# Refining a Minibinder on the NAC Domain-Containing Protein 68 Surface

The target is NAC domain-containing protein 68, from Fagales.

Target sequence: MQPAVPRGYRFRPTAEELITHYLLKKVRGEELPWGGIHECDLYGEKNPWKICEAYDHDEDKFYFFTNLKKLKTQNRIARSAGCGTWQGNNIGDNIYDKSGKHVIGLNKLFSFKVKDGSRMEKSGWIMHEFSLAGVSLVGEREKSNKLVLCVLQRRGSEFRYQ

Starting binder, the first parent sequence: QRRRSAEEEREEEEFRRQLRSKMNQLKKEEDRVSNQLLDLLDSEDSSGGDSSSSTEDKIDELYEKLDEIEEEYEELLAELAEDEAKREERQ

Co-folded model of the target and the binder:
């Protein structure tokens, strides 16, 4: 059972909190402080608006755990979803621990582009993809860690898909 | 025990500096490739979406290059983190 957020409060974690209190704990199989981050295949058959349709209509950010899909023969991470793809900054920004000294994760920013005929169009959906990096992975470099925490938001534009 | 000489400390700092320099180079390379990719994608949008097979091949090549850059950057971050953990154990 997932606990409710108290009235008047919003779930507004910092990037550091998302890494240390959610993603790292999830990878380690530890209990999370809040259970409202859902597991979902973000890189599958559904468009972001369809995925988010099942959740609170009043929220502007949607939080998910998902697994990266890497094609070993092509050494390529696939970020396709539904009728489009997530395009953006592949290196991202470093996320530091509270001291500001150690990198603990990465924040990669993507925009969802939709193929309409032979064109790629802006959808108004953006995603921050948070992953473990740096000291969070010490001693586990040879393991594949494909679990990421994604924050989806709708920005500005209306997209009418037919 | 504190057994590193001043020379060894300078060598370790130079190693870390070289890693960070390579990481910065990768960020610059990623910017160049990303801009080139965006130019090709914007060109297709402006022309009504039709593209040649050679343009699509170039776009695929640029995406693969970005993935390679990403993987290399993350490997360097891991190396830097391992070096930092070893230093902190000795303190």
């Amino acid at each position: 059972m997932q606990p409710a957020v108290p009235r008047g409060y919003r779930f507004r974690p910092t990037a550091e909190e998302l890494i240390t209190h959610y993603l790292l704990k999830k990878v380690r199989g530890e209990e999370l402080p809040w259970g409202g981050i859902h597991e979902c295949d973000l890189y599958g058959e559904k468009n972001p608006w369809k995925i988010c349709e099942a959740y609170d209509h009043d929220e502007d950010k949607f939080y998910f755990f998902t697994n990266l899909k890497k094609l070993k023969t092509q050494n390529r991470i696939a970020r396709s979803a539904g009728c489009g793809t997530w395009q953006g900054n592949n290196i991202g920004d470093n996320i530091y621990d509270k001291s500001g000294k150690h990198v603990i994760g990465l924040n990669k920013l993507f925009s969802f582009k939709v193929k309409d005929g032979s064109r790629m169009e802006k959808s108004g959906w953006i995603m921050h993809e948070f992953s473990l990096a740096g000291v969070s992975l010490v001693g586990e470099r040879e393991k594949s860690n494909k679990l990421v925490l994604c924050v989806l938001q709708r920005r500005g534009s209306e997209f009418r898909y037919q | 025990q504190r057994r590193r000489s001043a020379e060894e400390e300078r060598e370790e700092e130079e190693f870390r500096r070289q890693l960070r320099s390579k990481m910065n180079q990768l960020k610059k390379e990623e910017d160049r490739v990303s801009n080139q990719l965006l130019d090709l994608l914007d060109s297709e949008d402006s022309s009504g979406g039709d593209s040649s097979s050679s343009t699509e091949d170039k776009i695929d090549e640029l995406y693969e290059k970005l993935d390679e850059i990403e993987e290399e950057y993350e490997e360097l971050l891991a190396e830097l983190a391992e070096d930092e953990a070893k230093r902190e154990e000795r303190q």

Every structure here is a computer model, and every effect on binding is a prediction scored from such models, not a measurement.

## Helix 1, helix 2 and the Asn89–Ile91 loop

The first candidate is L26W/E30L/L66Y. In the binder's helix 1, Leu26 grazes the target's Ile91, while Glu30 lies against the target's Asn89 and Ile91 and hydrogen-bonds to the backbone of Asn90. In helix 2, Leu66 lightly touches Asn90. Against the parent sequence, the L26W/E30L/L66Y variant is predicted to lose on affinity by a wide margin, so the parent stays. The model finds no reliable placement for this binder, so there are no new contacts to read, and the old ones alone do not explain so large a drop.

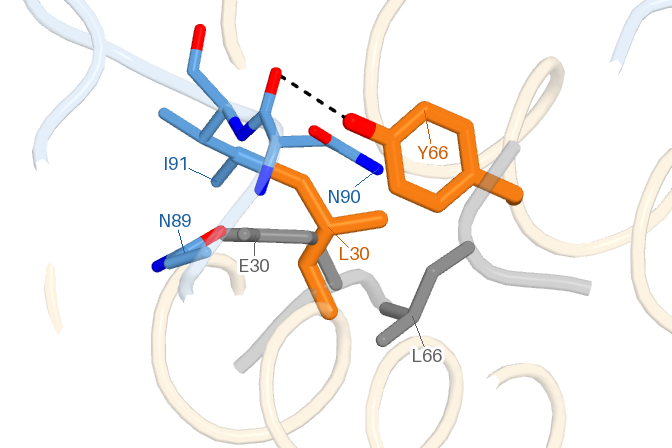
E30L and L66Y near the target's Asn89, Asn90 and Ile91, with old side chains in gray, new ones in orange and target residues in blue. Here and below, any dashes link polar atoms that lie close in one sampled model; the text goes by what most predictions agree on, which may be fewer bonds.

The second candidate, D45H/E70R/E82D, changes three acidic residues. Asp45, late in helix 1, brushes the target's Met120. In helix 2, Glu70 forms salt bridges with the target's Arg79 and Lys108 and a hydrogen bond with Asn90, and Glu82 pairs with Arg141. The predicted affinity of the D45H/E70R/E82D variant, set against the parent sequence, comes out far behind, and the parent is kept. Again the modelled complex is too uncertain to show new contacts. One likely contributor is E70R, which sets a positive charge beside two positive target residues.

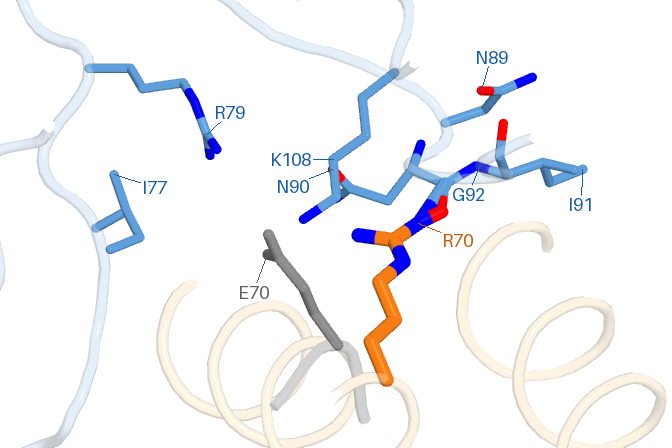
E70R near the target's Ile77, Arg79, Asn89, Asn90, Ile91, Gly92 and Lys108.

Position 70 changes again in E70S/E84T. Glu70 has the contacts just described, and Glu84, further along helix 2, rests against the target's His102. Relative to the parent sequence, E70S/E84T is predicted to favor complex formation with the target, and it becomes the new parent. Ser70 gives up the salt bridges but hydrogen-bonds to Lys108 and to the backbone of Asn90, and lies against Asn90 and Ile91. Thr84 only skims His102, while Glu30 gains a hydrogen bond to the backbone of Ile91. A small polar side chain may suit the polar surroundings of Asn90, though the two substitutions are not tested apart.

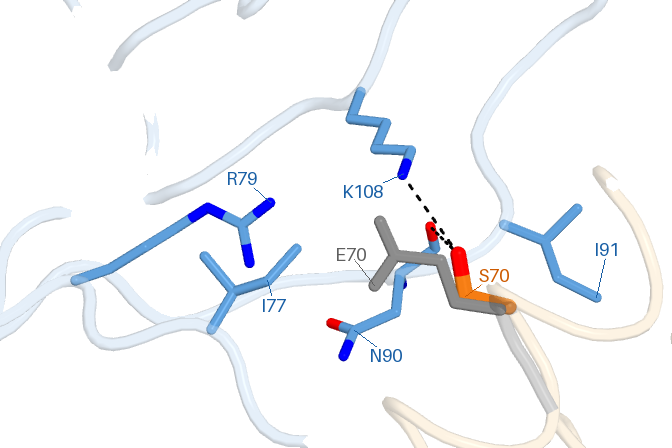
E70S near the target's Ile77, Arg79, Asn90, Ile91 and Lys108.

## The Arg76 edge and the Leu137–Val138 patch

Next comes S54A/E64D/D67E, all in helix 2. Ser54 has no steady contact with the target. Glu64 grazes the target's Gln74, Asn75 and Arg76. Asp67 lies against Arg76 and hydrogen-bonds to Asn90 and to the backbone of Ile77. Once S54A/E64D/D67E is introduced, the binder is predicted to become neither tighter nor weaker, and the parent is unchanged. Glu67 keeps Arg76 but loses both hydrogen bonds, Asp64 still skims Gln74 and Arg76, and Ala54 touches nothing steadily. Keeping a negative charge near Arg76 may be why so little changes.

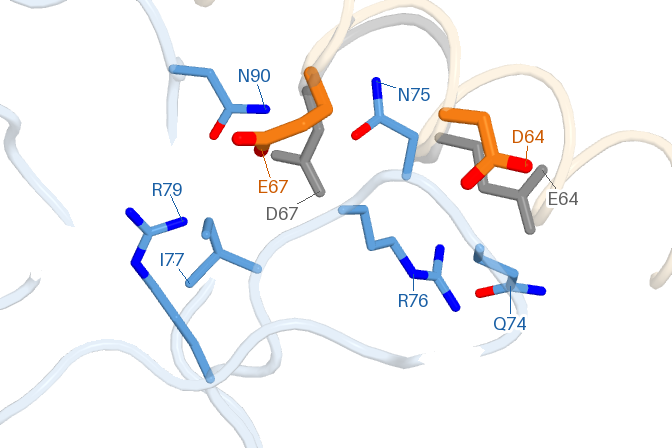
E64D and D67E near the target's Gln74, Asn75, Arg76, Ile77, Arg79 and Asn90.

The candidate L41R/Y63Q/A78Y spreads across both helices. Leu41 in helix 1 has no steady contact. Tyr63 in helix 2 touches the target's Arg76 and Gln87 and hydrogen-bonds to Gln87, and Ala78 just reaches Arg141. Against the parent sequence, the L41R/Y63Q/A78Y variant wins on predicted affinity and is carried forward. Arg41 now touches Gln87, Gln63 retains Arg76, and Tyr78 covers Leu137, Val138 and Arg141. The salt bridge with Arg141 passes from the binder's Glu82 to its Glu75. The larger side chain at 78 plausibly helps by meeting nonpolar Leu137 and Val138, but the gain belongs to the set.

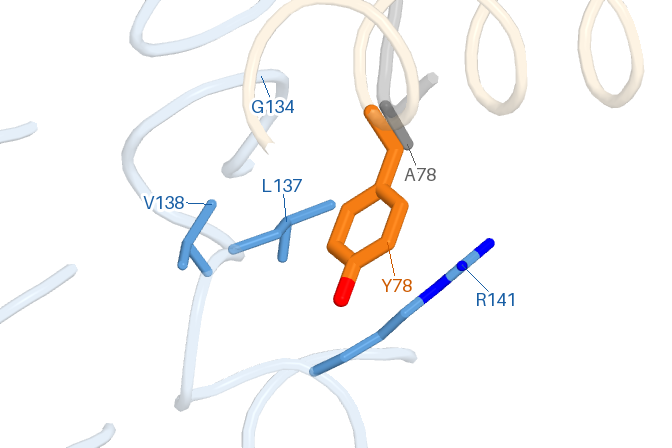
A78Y near the target's Gly134, Leu137, Val138 and Arg141.

E30F/Y78V follows. Glu30 hydrogen-bonds to the backbone of the target's Asn90 and touches Ile91, while Tyr78 has the contacts just gained. The predicted affinity of the E30F/Y78V variant, set against the parent sequence, comes out ahead, and this becomes the parent. Phe30 lies against Asn90 and Ile91, Val78 keeps only Leu137, and Glu82 now touches Val138. Some contacts disappear: Leu66 with Asn90, Asp67's hydrogen bond to Asn90, and Ile69 with Ile91. A nonpolar aromatic ring beside Ile91 may outweigh these losses, although Y78V could also contribute.

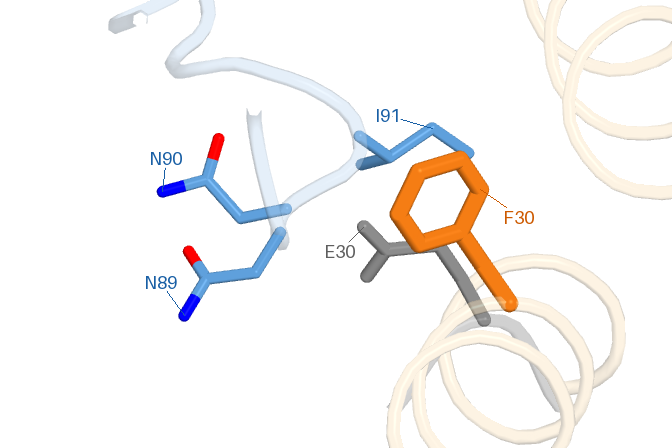
E30F near the target's Asn89, Asn90 and Ile91.

D67E returns in D67E/E82L. Asp67 now hydrogen-bonds to the backbone of the target's Ile77, and Glu82 rests against Val138. Relative to the parent sequence, D67E/E82L is predicted to leave complex formation with the target essentially unaffected, and it is not carried forward. Glu67 exchanges its hydrogen bond for contact with Asn75, Arg76 and Ile77. Leu82 stays on Val138, and Glu64 now reaches Asn75. These gains and losses may simply offset.

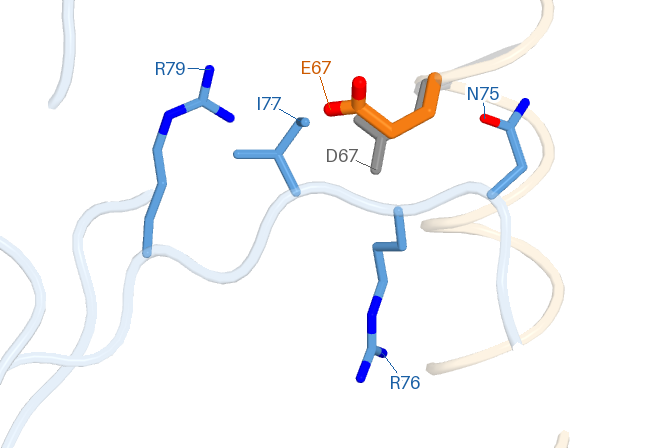
D67E near the target's Asn75, Arg76, Ile77 and Arg79.

## From Ile91 to the Val103–Leu106 patch

The candidate F30L/Q63A/L77K touches three separate contact points. Phe30 lies on the target's Asn90 and Ile91, Gln63 on Arg76, and Leu77, in helix 2, on Val103 and Leu106. Once F30L/Q63A/L77K is introduced, the binder is predicted to become much weaker, and the parent stands. No dependable arrangement emerges from the model, so the new contacts are unknown. L77K probably contributes, since it puts a charge where a nonpolar side chain met nonpolar neighbors.

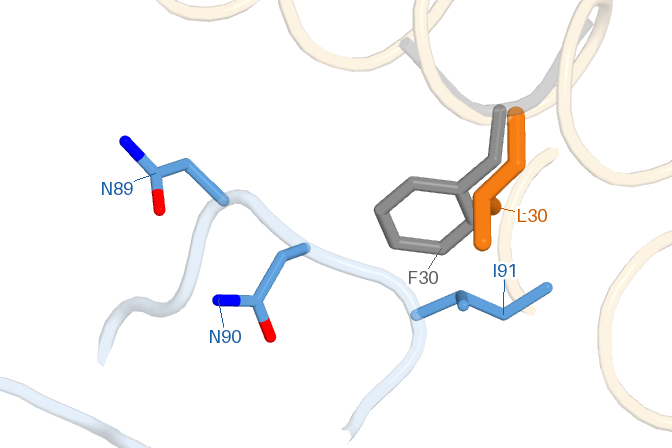
F30L, laid onto the earlier design's pose, near the target's Asn89, Asn90 and Ile91.

E64D/E88D shortens two acids in helix 2. Glu64 skims the target's Gln74, Asn75 and Arg76, and Glu88 hydrogen-bonds to His102. Against the parent sequence, the E64D/E88D variant ties on predicted affinity, so the parent remains. Asp64 forms a salt bridge with Arg76, while Asp88 loses steady contact with the target. The shorter side chain at 88 may no longer reach, offsetting the gain at 64.

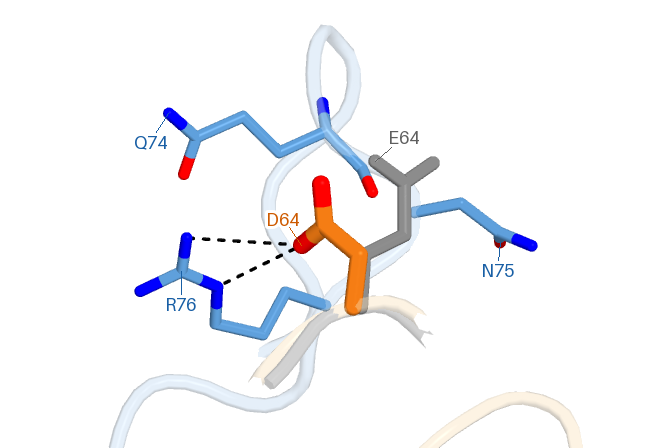
E64D near the target's Gln74, Asn75 and Arg76.

In F30W/Y73N, Phe30 again starts on the target's Asn90 and Ile91. Tyr73, in helix 2, touches Ile91 and hydrogen-bonds to Asn94. The predicted affinity of the F30W/Y73N variant, set against the parent sequence, comes out about even, and the parent is retained. Trp30 touches Asn89 and Ile91 and hydrogen-bonds to Asn90. Asn73 keeps Ile91 but loses Asn94. New hydrogen bonds also reach Asn90: from the backbone of Leu66, from Asp67, and from Ser70 to the Asn90 backbone. Position 30 stays aromatic, which may help preserve the balance.

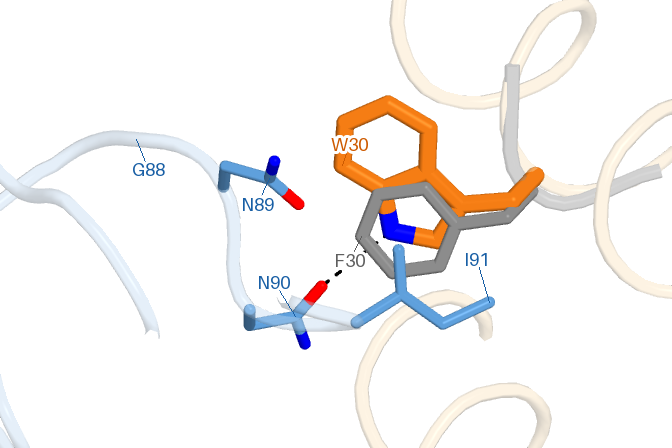
F30W near the target's Gly88, Asn89, Asn90 and Ile91.

Q63E/D67E works the Arg76 edge. Gln63 rests on the target's Arg76, and Asp67 hydrogen-bonds to the backbone of Ile77. Relative to the parent sequence, Q63E/D67E is predicted to leave complex formation with the target much as it was, and the parent is kept. Glu63 makes a salt bridge with Arg76, and Glu67 touches Asn75 and Arg76 but drops the hydrogen bond. The added charge pairing may be paid for by that loss.

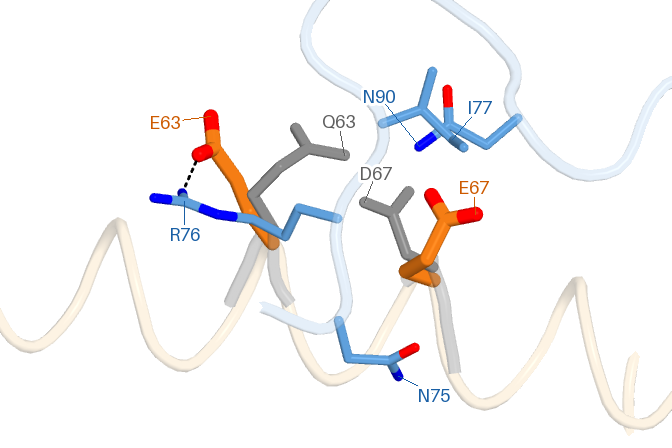
Q63E and D67E near the target's Asn75, Arg76, Ile77 and Asn90.

## The Gly134–Leu137 patch and the middle of helix 2

R41N/V78N/A81V alters Arg41, which touches the target's Gln87; Val78, which touches Leu137; and Ala81, which sits against Gly134 and Val135. Once R41N/V78N/A81V is introduced, the binder is predicted to become far weaker, and the parent stays. Here the new contacts can be read. Asn41 hydrogen-bonds to Gln87 and touches Met120, Asn78 hydrogen-bonds to the backbone of Gly134, Val81 keeps both its neighbors, and Glu56 pairs with Lys115. Lost are Gln63 with Arg76, Tyr73's hydrogen bond to Asn94, and Glu82 with Val138. Polar Asn78 is probably a poorer match for Leu137, but the contacts do not fully explain the size of the drop.

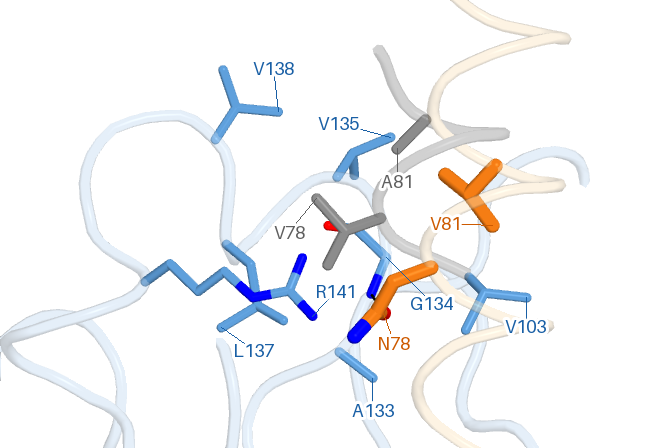
V78N and A81V near the target's Val103, Ala133, Gly134, Val135, Leu137, Val138 and Arg141.

In L26M/E71F/Y73I, Leu26 grazes the target's Ile91, Glu71 forms a salt bridge with Lys70, and Tyr73 contacts Ile91 and Asn94 as before. Against the parent sequence, the L26M/E71F/Y73I variant loses on predicted affinity, and the parent holds. Met26 and Phe71 have no steady contact, and Ile73 keeps Ile91 but not Asn94. Asp67 and Ser70 gain contacts with Asn90. Uncharged Phe71 cannot replace the salt bridge with Lys70, which may be part of the cost.

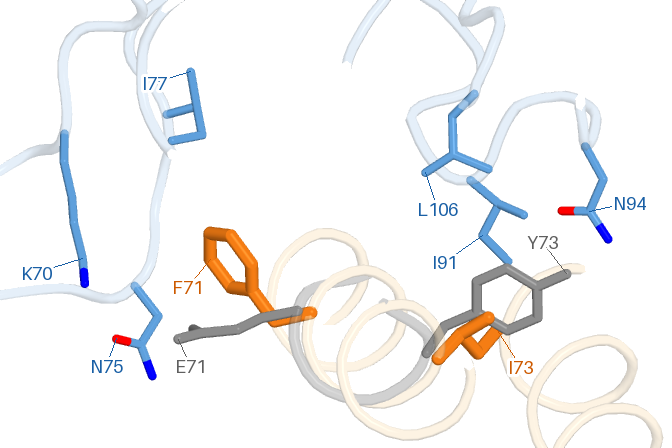
E71F and Y73I near the target's Lys70, Asn75, Ile77, Ile91, Asn94 and Leu106.

G49Y/L77A pairs a loop substitution with one in helix 2. Gly49 skims the target's Ser118, and Leu77 covers Val103 and Leu106. The predicted affinity of the G49Y/L77A variant, set against the parent sequence, comes out far behind, leaving the parent in place. The modelled interface is not trustworthy enough to give new contacts. Ala77 offers much less nonpolar surface than leucine, a likely but unisolated factor.

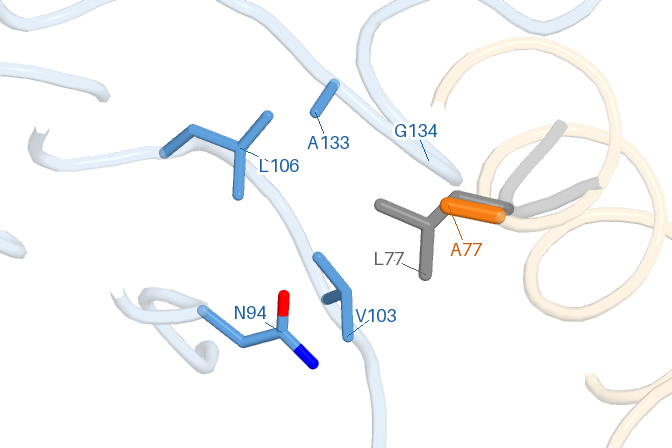
L77A, laid onto the earlier design's pose, near the target's Asn94, Val103, Leu106, Ala133 and Gly134.

F30Y/R41M/L77E starts from Phe30 on the target's Asn90 and Ile91, Arg41 on Gln87, and Leu77 on Val103 and Leu106. Relative to the parent sequence, F30Y/R41M/L77E is predicted to strongly disfavor complex formation with the target, and the parent is unchanged. The binder's placement cannot be modelled with confidence. A negative charge at 77, facing nonpolar residues, is a plausible contributor.

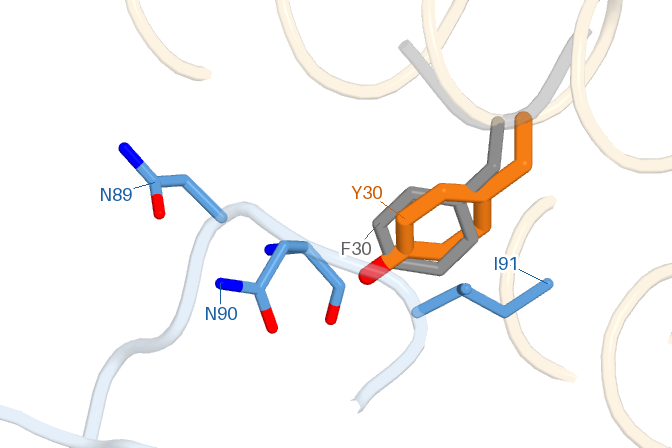
F30Y, laid onto the earlier design's pose, near the target's Asn89, Asn90 and Ile91.

L26K/L77S/A81P alters Leu26, which grazes the target's Ile91; Leu77, on Val103 and Leu106; and Ala81, on Gly134 and Val135. Once L26K/L77S/A81P is introduced, the binder is predicted to become far weaker, and the parent is kept. No new contacts can be assigned with confidence. Proline tends to disrupt helices, so A81P may disturb helix 2, while L77S also removes nonpolar bulk.

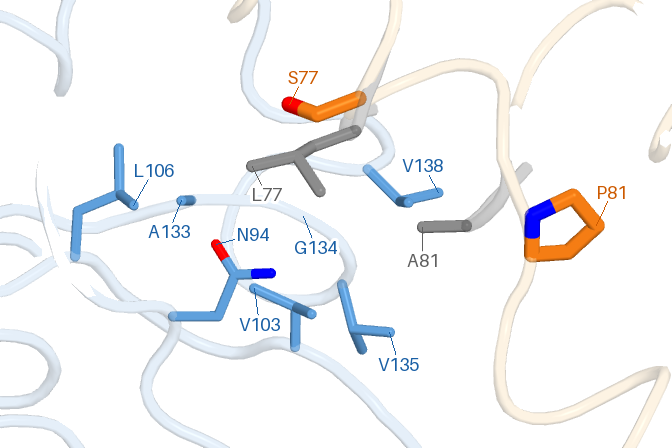
L77S and A81P, laid onto the earlier design's pose, near the target's Asn94, Val103, Leu106, Ala133, Gly134, Val135 and Val138.

## The whole interface

The best design overall is the parent that E30F/Y78V produced. It is predicted to bind far better than the starting binder, from which it differs by E30F, L41R, Y63Q, E70S, A78V and E84T.

Final binder: QRRRSAEEEREEEEFRRQLRSKMNQLKKEFDRVSNQLLDLRDSEDSSGGDSSSSTEDKIDELQEKLDEISEEYEELLVELAEDTAKREERQ

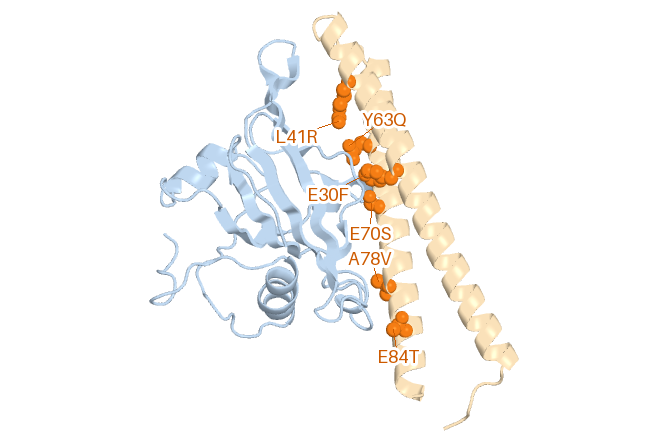
The whole final complex, with the target in pale blue, the binder in pale orange and the side chains that differ from the start as orange spheres.

## What this target wants from a binder

The predictions favor a nonpolar helix 2 face against the target's Val103, Leu106 and Leu137. Leucine at 77 looks most important: lysine, alanine, glutamate and serine all appear in candidates ranked far behind, though always with other substitutions. At 78, tyrosine and valine occur in improved designs, and asparagine in a much weaker one. Small alanine at 81 suits Gly134 and Val135; valine keeps those contacts, but both it and proline appear only in losing sets.

Near Ile91, the predictions favor an aromatic side chain at 30. Phenylalanine arrives with a gain and tryptophan holds even, while leucine and tyrosine appear only in losing combinations that confound their effects. At 70, serine looks preferable to arginine, which faces Arg79 and Lys108.

Along the Arg76 edge, acids at 64 and 67 tolerate a change of length, and 63 accepts glutamine or glutamate. Glutamate at 71 and 74 offers charge pairing with Lys70 and Lys108, though 74 is never varied. The main things to avoid are charge or lost bulk at 77, added positive charge at 70, and proline within helix 2.